The surface of the target that the binder covers is a shallow patch where helix ends meet loops, rich in tyrosine and proline and dotted with acidic side chains. The target is a glutaredoxin from Eubacteriales, a member of a family of small thiol-disulfide redox proteins, and the binder is a nanobody.

Target sequence: MEIILFEYPGCPYCRQAERIIKQLKEEHPEYQNIEITVIDEVEHPEIADQYQYYYTPCFFKDRTKLYEADPSWSEGEVKEKLNRMFQELAK

Starting binder sequence: QVQLVESGGGLVQTGGSLRLSCAASGRTFNIQSMGWFRQAPGKEREFVSSILLASGITFYANSVKGRFTISRDNAKNTVYLQMNSLKAEDTAVYYCAASWGFLSEKHAKGPGPYWGQGTQVTVSS

Folding the sequences together gives this model.
């Protein structure tokens, strides 16, 4: 709906986030109804250039950045941060 | 820690060619893309070209399309920029960049990419 995910195919951090989101939705039925619109930043630079971010995956609600990838985060840290994002979105 | 070493810059006449090289060393296993940016005196650093290392997909600024070709040698952790039909406006310091993500125009000023020290390209008549 209003949640946008910027990514590109082959991005390893995007695939990591995809796996983790699947886990979180399995663990938390209240997350199942959260719709995320996926935009390929390589195919749609005209859309991606309207948002201020540098690295994928990057999530926005409207024009507010919710999450932007950081290579220093462990998989556990990524899951914790994504879970907090989904908790807020599920309210 | 990623170190980038550029080579191949120099002085060349208009219409001429140069080939730049950039070798990456250090912790390169999570580098997803490499590319080239340039900065002319008094101007902001601008995107020239990038390549996604795994797929080989390439990207070019409109000003260099058809004249410049980026390529890679993954065994050597090296990318090349073949610059043909050089023009005066191509004169700049050329910087190699490496990233754990996609490299495009926005990364000229953004956080995150590793940068080389730069190599001078001068195009004269």
């Amino acid at each position: 709906m209003e949640i946008i995910l910027f990514e590109y195919p082959g991005c390893p951090y995007c695939r990591q986030a995809e796996r983790i989101i699947k886990q979180l939705k399995e663990e938390h039925p209240e997350y199942q109804n959260i719709e995320i619109t996926v935009i390929d930043e390589v195919e749609h630079p005209e859309i991606a250039d309207q948002y201020q971010y540098y690295y994928t995956p990057c999530f926005f609600k409207d024009r507010t950045k919710l999450y932007e990838a950081d290579p220093s985060w462990s998989e556990g840290e990524v899951k914790e941060k994504l879970n907090r994002m989904f908790q807020e979105l599920a309210k | 820690q990623v170190q980038l070493v550029e080579s191949g810059g120099g002085l060349v006449q208009t219409g001429g060619s140069l080939r730049l090289s950039c070798a990456a060393s250090g912790r390169t296993f999570n580098i997803q893309s490499m590319g080239w940016f340039r900065q002319a005196p008094g101007k902001e650093r601008e995107f020239v070209s990038s390549i996604l290392l795994a797929s080989g997909i390439t990207f070019y600024a409109n000003s260099v399309k058809g004249r410049f070709t980026i390529s890679r040698d993954n065994a050597k952790n090296t990318v090349y920029l073949q610059m043909n039909s050089l023009k005066a406006e191509d004169t700049a310091v050329y910087y190699c960049a490496a990233s754990w993500g996609f490299l495009s125009e926005k990364h000229a000023k953004g956080p995150g990419p590793y940068w080389g020290q730069g190599t001078q390209v001068t195009v004269s008549s």

Residues were numbered sequentially along each chain, not by an antibody numbering scheme. In the target, Pro12, Tyr13, Ala48 and Asp49 lie in helices, while Tyr8, Glu41, Val42, Tyr51, Tyr53, Tyr54, Tyr55 and Pro71 lie in loops. The starting nanobody met this region mostly through CDR3. Its Trp100 lay against target Tyr13, Tyr55, Ala69 and Pro71, and its Phe102 against target Tyr8, Glu41 and Val42. The side chains of binder Lys106 and His107 hydrogen-bonded to the backbone of target Tyr53 and Tyr54, respectively, and binder Pro111 rested on target Tyr54. Binder Gln32 in CDR1 touched target Pro12, and binder Phe59 in CDR2 touched target Val42. All structures and binding effects described here were computed, not measured, and would need experiments to confirm them.

The first step tested E105K in CDR3. The original glutamate had no lasting contact with the target. The substitution brought a predicted gain and was kept. The new lysine formed a salt bridge with target Asp49, and the likely reason is charge: a positive group suits an acidic neighbor better than a negative one.

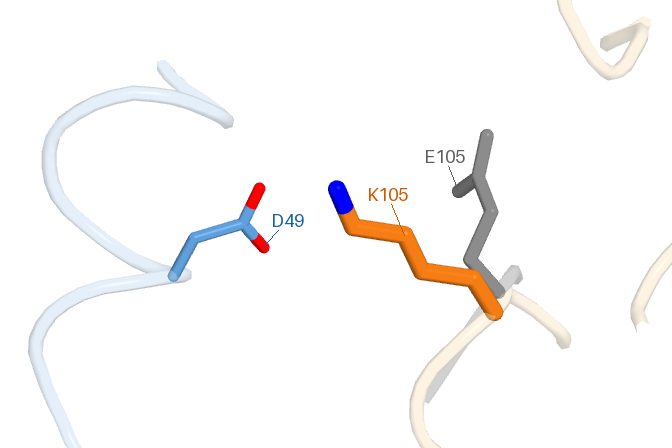
Close-up of E105K, with the old side chain in gray, the new one in orange and target Asp49 in blue. The close-ups each come from a single predicted structure, whose polar contacts are dashed; the discussion ignores those that don't recur across predictions.

The next step paired two CDR3 substitutions, S99M and F102R. Ser99 made only marginal contact with target Tyr55, whereas Phe102 covered target Tyr8, Glu41 and Val42. The pair gave a predicted loss and was set aside. Met99 did reach target Tyr55, and Arg102 formed a salt bridge with target Glu41, but Arg102 no longer touched Tyr8 or Val42, and binder His107 and Pro111 lost their contacts with Tyr55. Those losses may have outweighed the new charge pairing; the two substitutions cannot be judged separately.

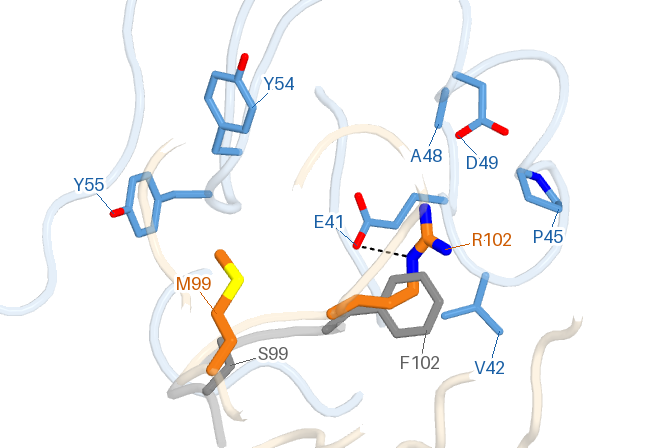
Close-up of S99M and F102R beside target Glu41, Val42, Tyr54 and Tyr55.

F102R was then combined with Q32I in CDR1, again on the best design so far, which carried only E105K. Gln32 lay against target Pro12, and Phe102 had the contacts just described. For this pair the model returned a predicted gain, and both substitutions were carried forward. Ile32 kept the contact with Pro12. Arg102 this time held target Tyr8, Glu41 and Val42 while also forming the salt bridge with Glu41, and binder Lys106 gained hydrogen bonds to the backbone of target Ala48 and Tyr51. An arginine that adds charge pairing without giving up contact is a plausible cause, though Q32I may have contributed.

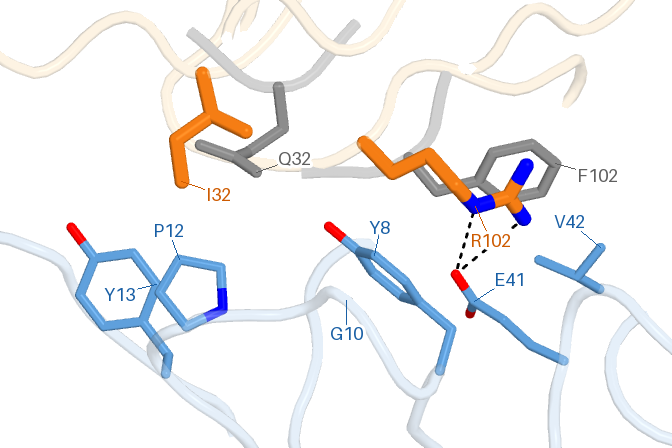
Close-up of Q32I and F102R with target Tyr8, Pro12, Tyr13, Glu41 and Val42.

S99M returned in the following step, now with W100V. Ser99 still had little contact with target Tyr55, while Trp100 spread over target Tyr13, Tyr55, Ala69, Asp70 and Pro71. The outcome was a predicted gain, and the pair joined the best design so far. Met99 lay against Tyr55, and the smaller Val100 kept only Tyr13 and Pro71. Several contacts disappeared, including the Lys106 bond to the backbone of Tyr53, so the contact list does not explain the gain. Nor does it show which substitution was responsible.

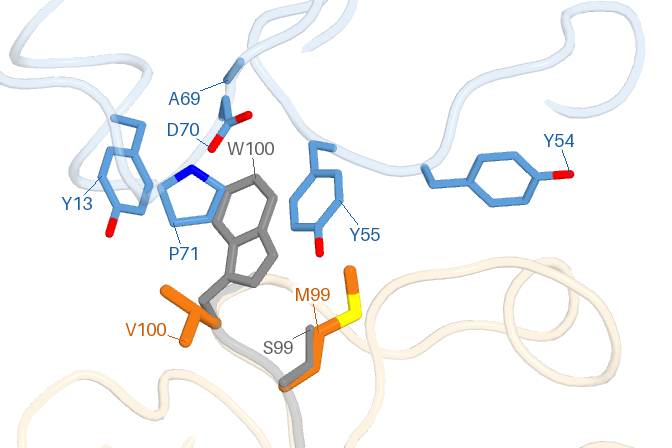
Close-up of S99M and W100V, with target Tyr13, Tyr55, Ala69, Asp70 and Pro71.

Position 102 was revisited alone with R102L. Arg102 touched target Tyr8, Glu41 and Val42 and was salt-bridged to Glu41. Leucine there meant a predicted loss, and arginine was retained. Leu102 touched only Tyr8; being uncharged, it could not pair with Glu41, which probably accounts for the result.

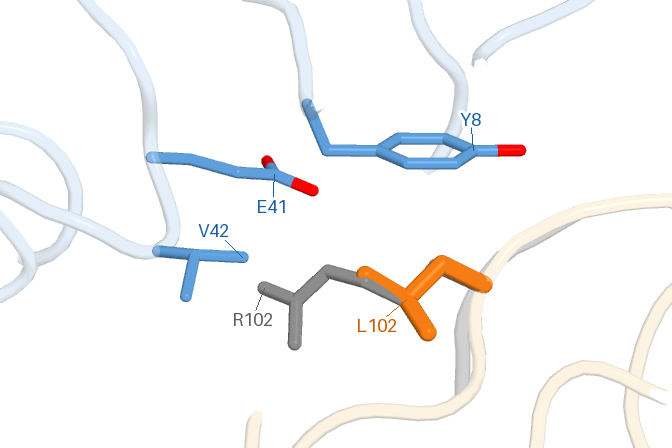
Close-up of R102L next to target Tyr8, Glu41 and Val42.

R102F, which restored the starting residue at that position, was tested together with S55D in CDR2. Ser55 had no stable contact with the target, and Arg102 had those listed above. A large predicted loss followed, and neither substitution was kept. Phe102 touched Glu41 and Val42 but had no charge to offer Glu41, Asp55 found no partner, and the whole binder shifted on the target. The lost salt bridge is a likely factor, but S55D could also have done harm.

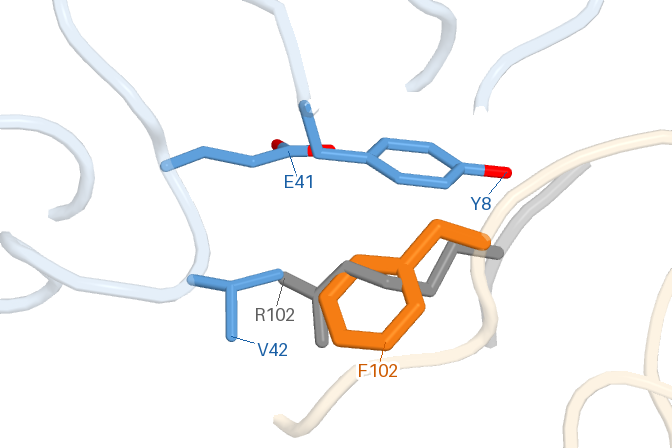
Close-up of R102F and target Tyr8, Glu41 and Val42.

The next pair was K106R with G110K, both in CDR3. The Lys106 side chain hydrogen-bonded to the backbone of target Ala48 and Tyr51 and lay against Tyr53 and Tyr54; Gly110 just grazed Tyr54. Together they produced a large predicted loss and were dropped. Arg106 gained salt bridges with target Glu41 and Asp49, and Lys110 touched Tyr54 and Tyr55, yet binder Pro111 came away from Tyr54. The added contacts do not account for so poor a result, and the pair leaves the blame unassigned.

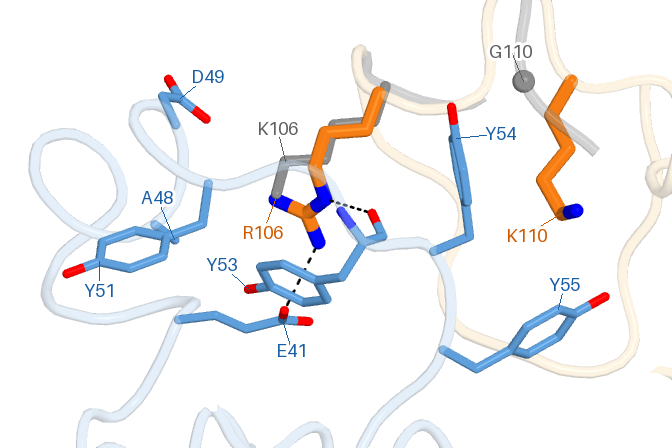
Close-up of K106R and G110K near target Glu41, Asp49, Tyr53, Tyr54 and Tyr55.

K105Y and K106H were then introduced together. Lys105 held its salt bridge with target Asp49, and Lys106 its backbone hydrogen bonds and tyrosine contacts. This too was a large predicted loss, so both lysines stayed. Tyr105 and His106 each hydrogen-bonded to the backbone of Asp49, but binder Ile32 lost target Pro12 and Tyr13, and binder Val100 lost Tyr13. The loosened far side of the interface may explain the size of the loss.

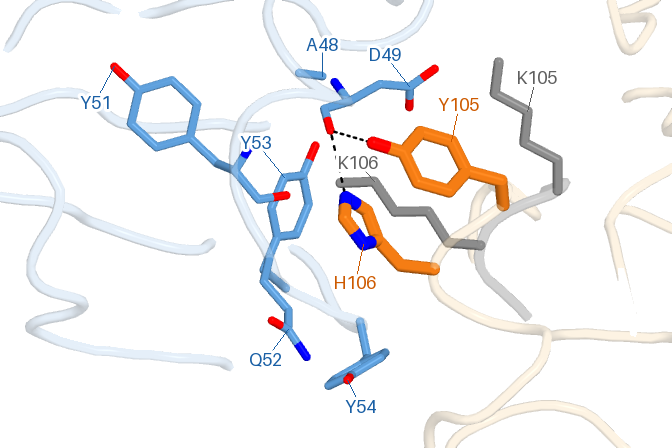
Close-up of K105Y and K106H around target Asp49, Tyr51, Gln52 and Tyr54.

K105Y was also tested alone, replacing the same lysine and its salt bridge with Asp49. The result was a predicted loss, and the best design so far was unchanged. Tyr105 still touched Asp49 and hydrogen-bonded to it, but a neutral side chain cannot supply the lysine's charge, which is the probable reason.

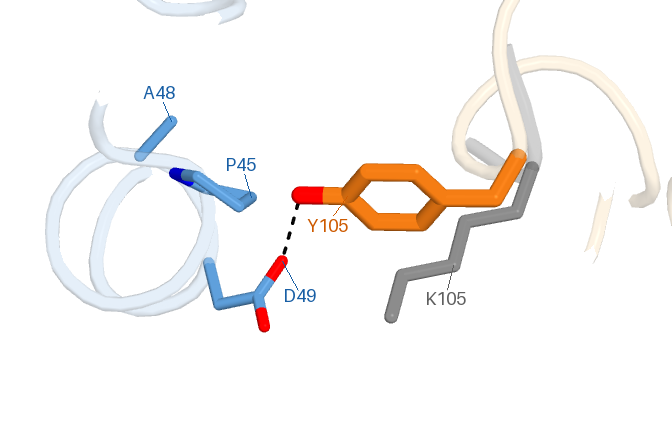
Close-up of K105Y beside target Pro45, Ala48 and Asp49.

L52F in CDR2 was joined with P111N in CDR3. Leu52 scarcely met target Tyr8, and Pro111 rested on Tyr54. The model gave a large predicted loss, and the pair was not adopted. Phe52 made fuller contact with Tyr8 and Asn111 stayed on Tyr54, but binder Ile32 lost Tyr13. The bulkier Phe52 may have fitted poorly, though P111N cannot be excluded as the cause.

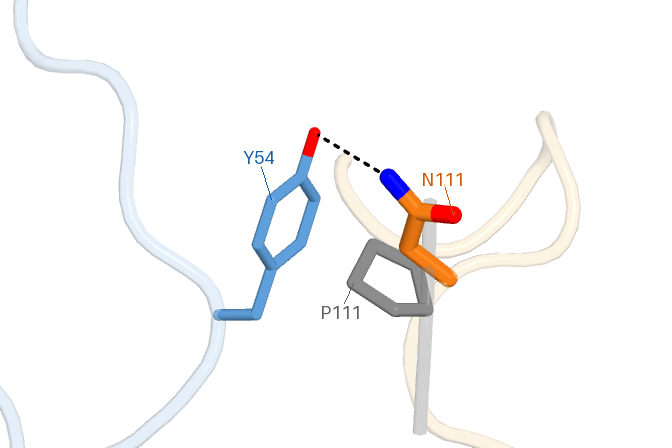
Close-up of P111N with target Tyr54.

R102N and G110E followed as a pair, affecting the arginine salt-bridged to Glu41 and the glycine at the edge of Tyr54. The effect was a large predicted loss, and both were rejected. The model could not place this variant reliably, so no new contacts can be described. Asparagine is shorter than arginine and uncharged, a plausible weakness, but the share due to G110E is unknown.

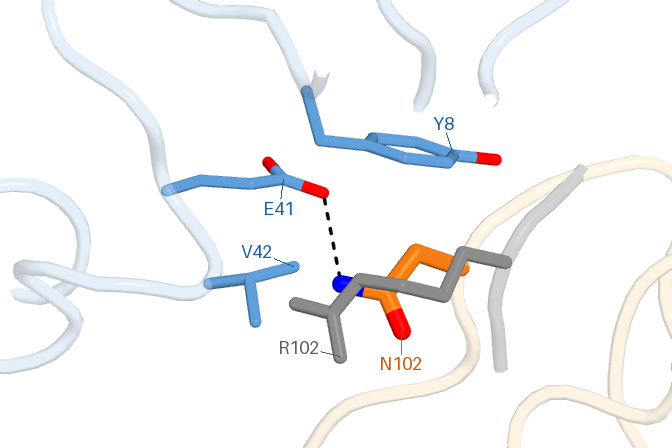
Close-up of R102N and target Tyr8, Glu41 and Val42.

K106Y tested position 106 alone, replacing the lysine that bonded to the backbone of Ala48 and Tyr51. It came out as a predicted loss and went no further. Tyr106 hydrogen-bonded to the backbone of Asp49 instead, and the binder shifted: Ile32 moved from target Pro12 and Tyr13 to Tyr8, and Phe59 from Val42 to Pro45. The bulky aromatic ring probably could not occupy the lysine's place without disturbing the rest.

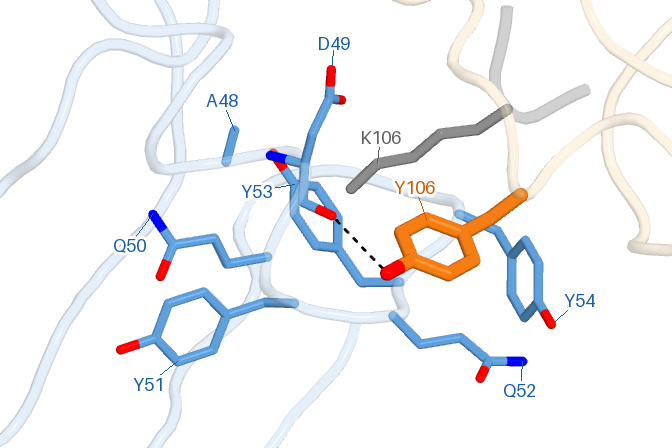
Close-up of K106Y among target Ala48, Asp49, Tyr51, Gln52 and Tyr54.

With G112L, a glycine near the end of CDR3 that only brushed target Tyr55 was replaced. This single substitution carried a large predicted loss, and Gly112 remained. Leu112 gained contact with Tyr54, but binder Val100 lost Tyr13. A large side chain where there had been none may have displaced the loop.

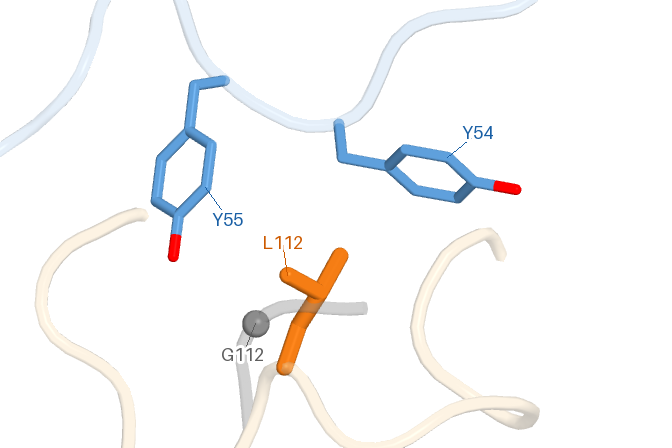
Close-up of G112L near target Tyr54 and Tyr55.

G110A made a much smaller change, adding one methyl group to a glycine at the margin of Tyr54. Even so, it led to a large predicted loss and was discarded. Ala110 touched Tyr54, while binder Pro111 lost that same tyrosine. Glycine's lack of a side chain seems to matter here, perhaps by leaving room for Pro111.

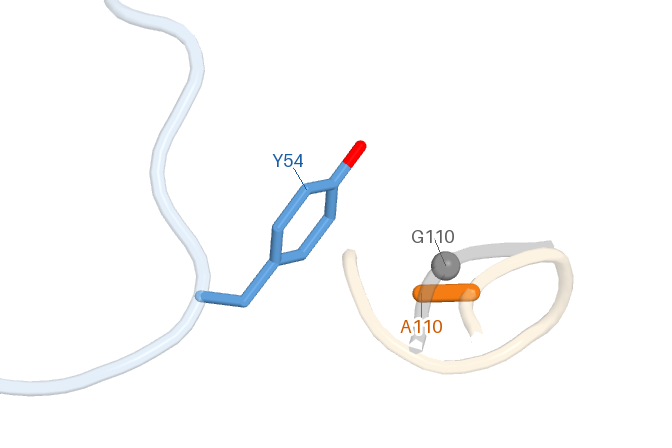
Close-up of G110A at target Tyr54.

L52V trimmed the CDR2 leucine that lay at the edge of target Tyr8. Again there was a large predicted loss, and leucine was kept. Val52 had no stable contact with the target, but so little was lost that the contacts do not explain the size of the effect.

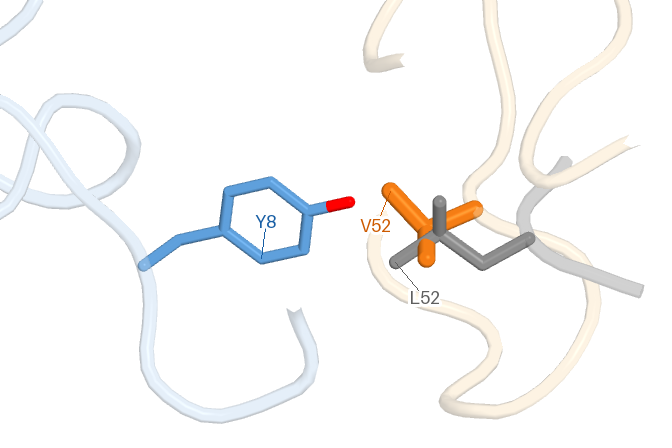
Close-up of L52V by target Tyr8.

K106N replaced the same lysine with a shorter, neutral side chain. It gave a large predicted loss, leaving the best design so far as it was. Asn106 hydrogen-bonded to the backbone of Tyr51 and Tyr53, but binder Ile32 lost Pro12 and Tyr13, and Val100 lost Tyr13. Asparagine's shorter reach may have drawn the binder out of place.

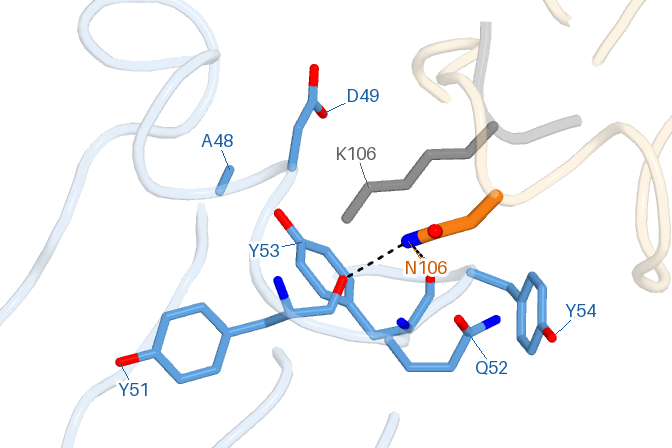
Close-up of K106N with target Ala48, Asp49, Tyr51, Tyr53 and Tyr54.

The overall best was therefore the design reached with S99M and W100V, which also carried E105K, Q32I and F102R. It showed a large predicted gain over the starting nanobody.

Final binder sequence: QVQLVESGGGLVQTGGSLRLSCAASGRTFNIISMGWFRQAPGKEREFVSSILLASGITFYANSVKGRFTISRDNAKNTVYLQMNSLKAEDTAVYYCAAMVGRLSKKHAKGPGPYWGQGTQVTVSS

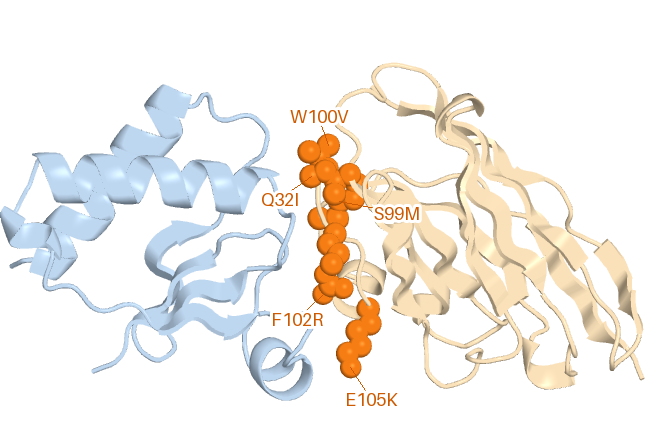
The whole final complex, with the target in pale blue, the binder in pale orange and the side chains that differ from the start shown as orange spheres.

What this target wants from a binder, as far as the predictions go, is positive charge at two points and a compact, undisturbed loop between its tyrosines. They favor lysine at binder position 105, facing Asp49, where glutamate and tyrosine both did worse in single comparisons. They favor arginine at 102, facing Glu41 and touching Tyr8 and Val42; leucine alone was worse, while the evidence against phenylalanine and asparagine came from pairs. Lysine suits 106, where it reaches the backbone of Ala48 and Tyr51: tyrosine and asparagine failed alone, and arginine and histidine failed in company, so neither charge nor hydrogen bonding seems sufficient there. Small or medium nonpolar side chains at 32 and 100, against Pro12, Tyr13 and Pro71, and methionine at 99, against Tyr55, are favored only as parts of successful pairs. Glycine should stay at 110 and 112, where even alanine at 110 was costly, and leucine at 52, although its contacts do not show why. Pro111 on Tyr54 is best left alone, with the caution that it was changed only alongside L52F. Phe59 on Val42 and His107 on Tyr54 also belong to the predicted interface, but no substitution tested them. The main things to avoid are neutral side chains in place of the charges facing Asp49 and Glu41, and added bulk at the CDR3 glycines; a new contact did not make up for either.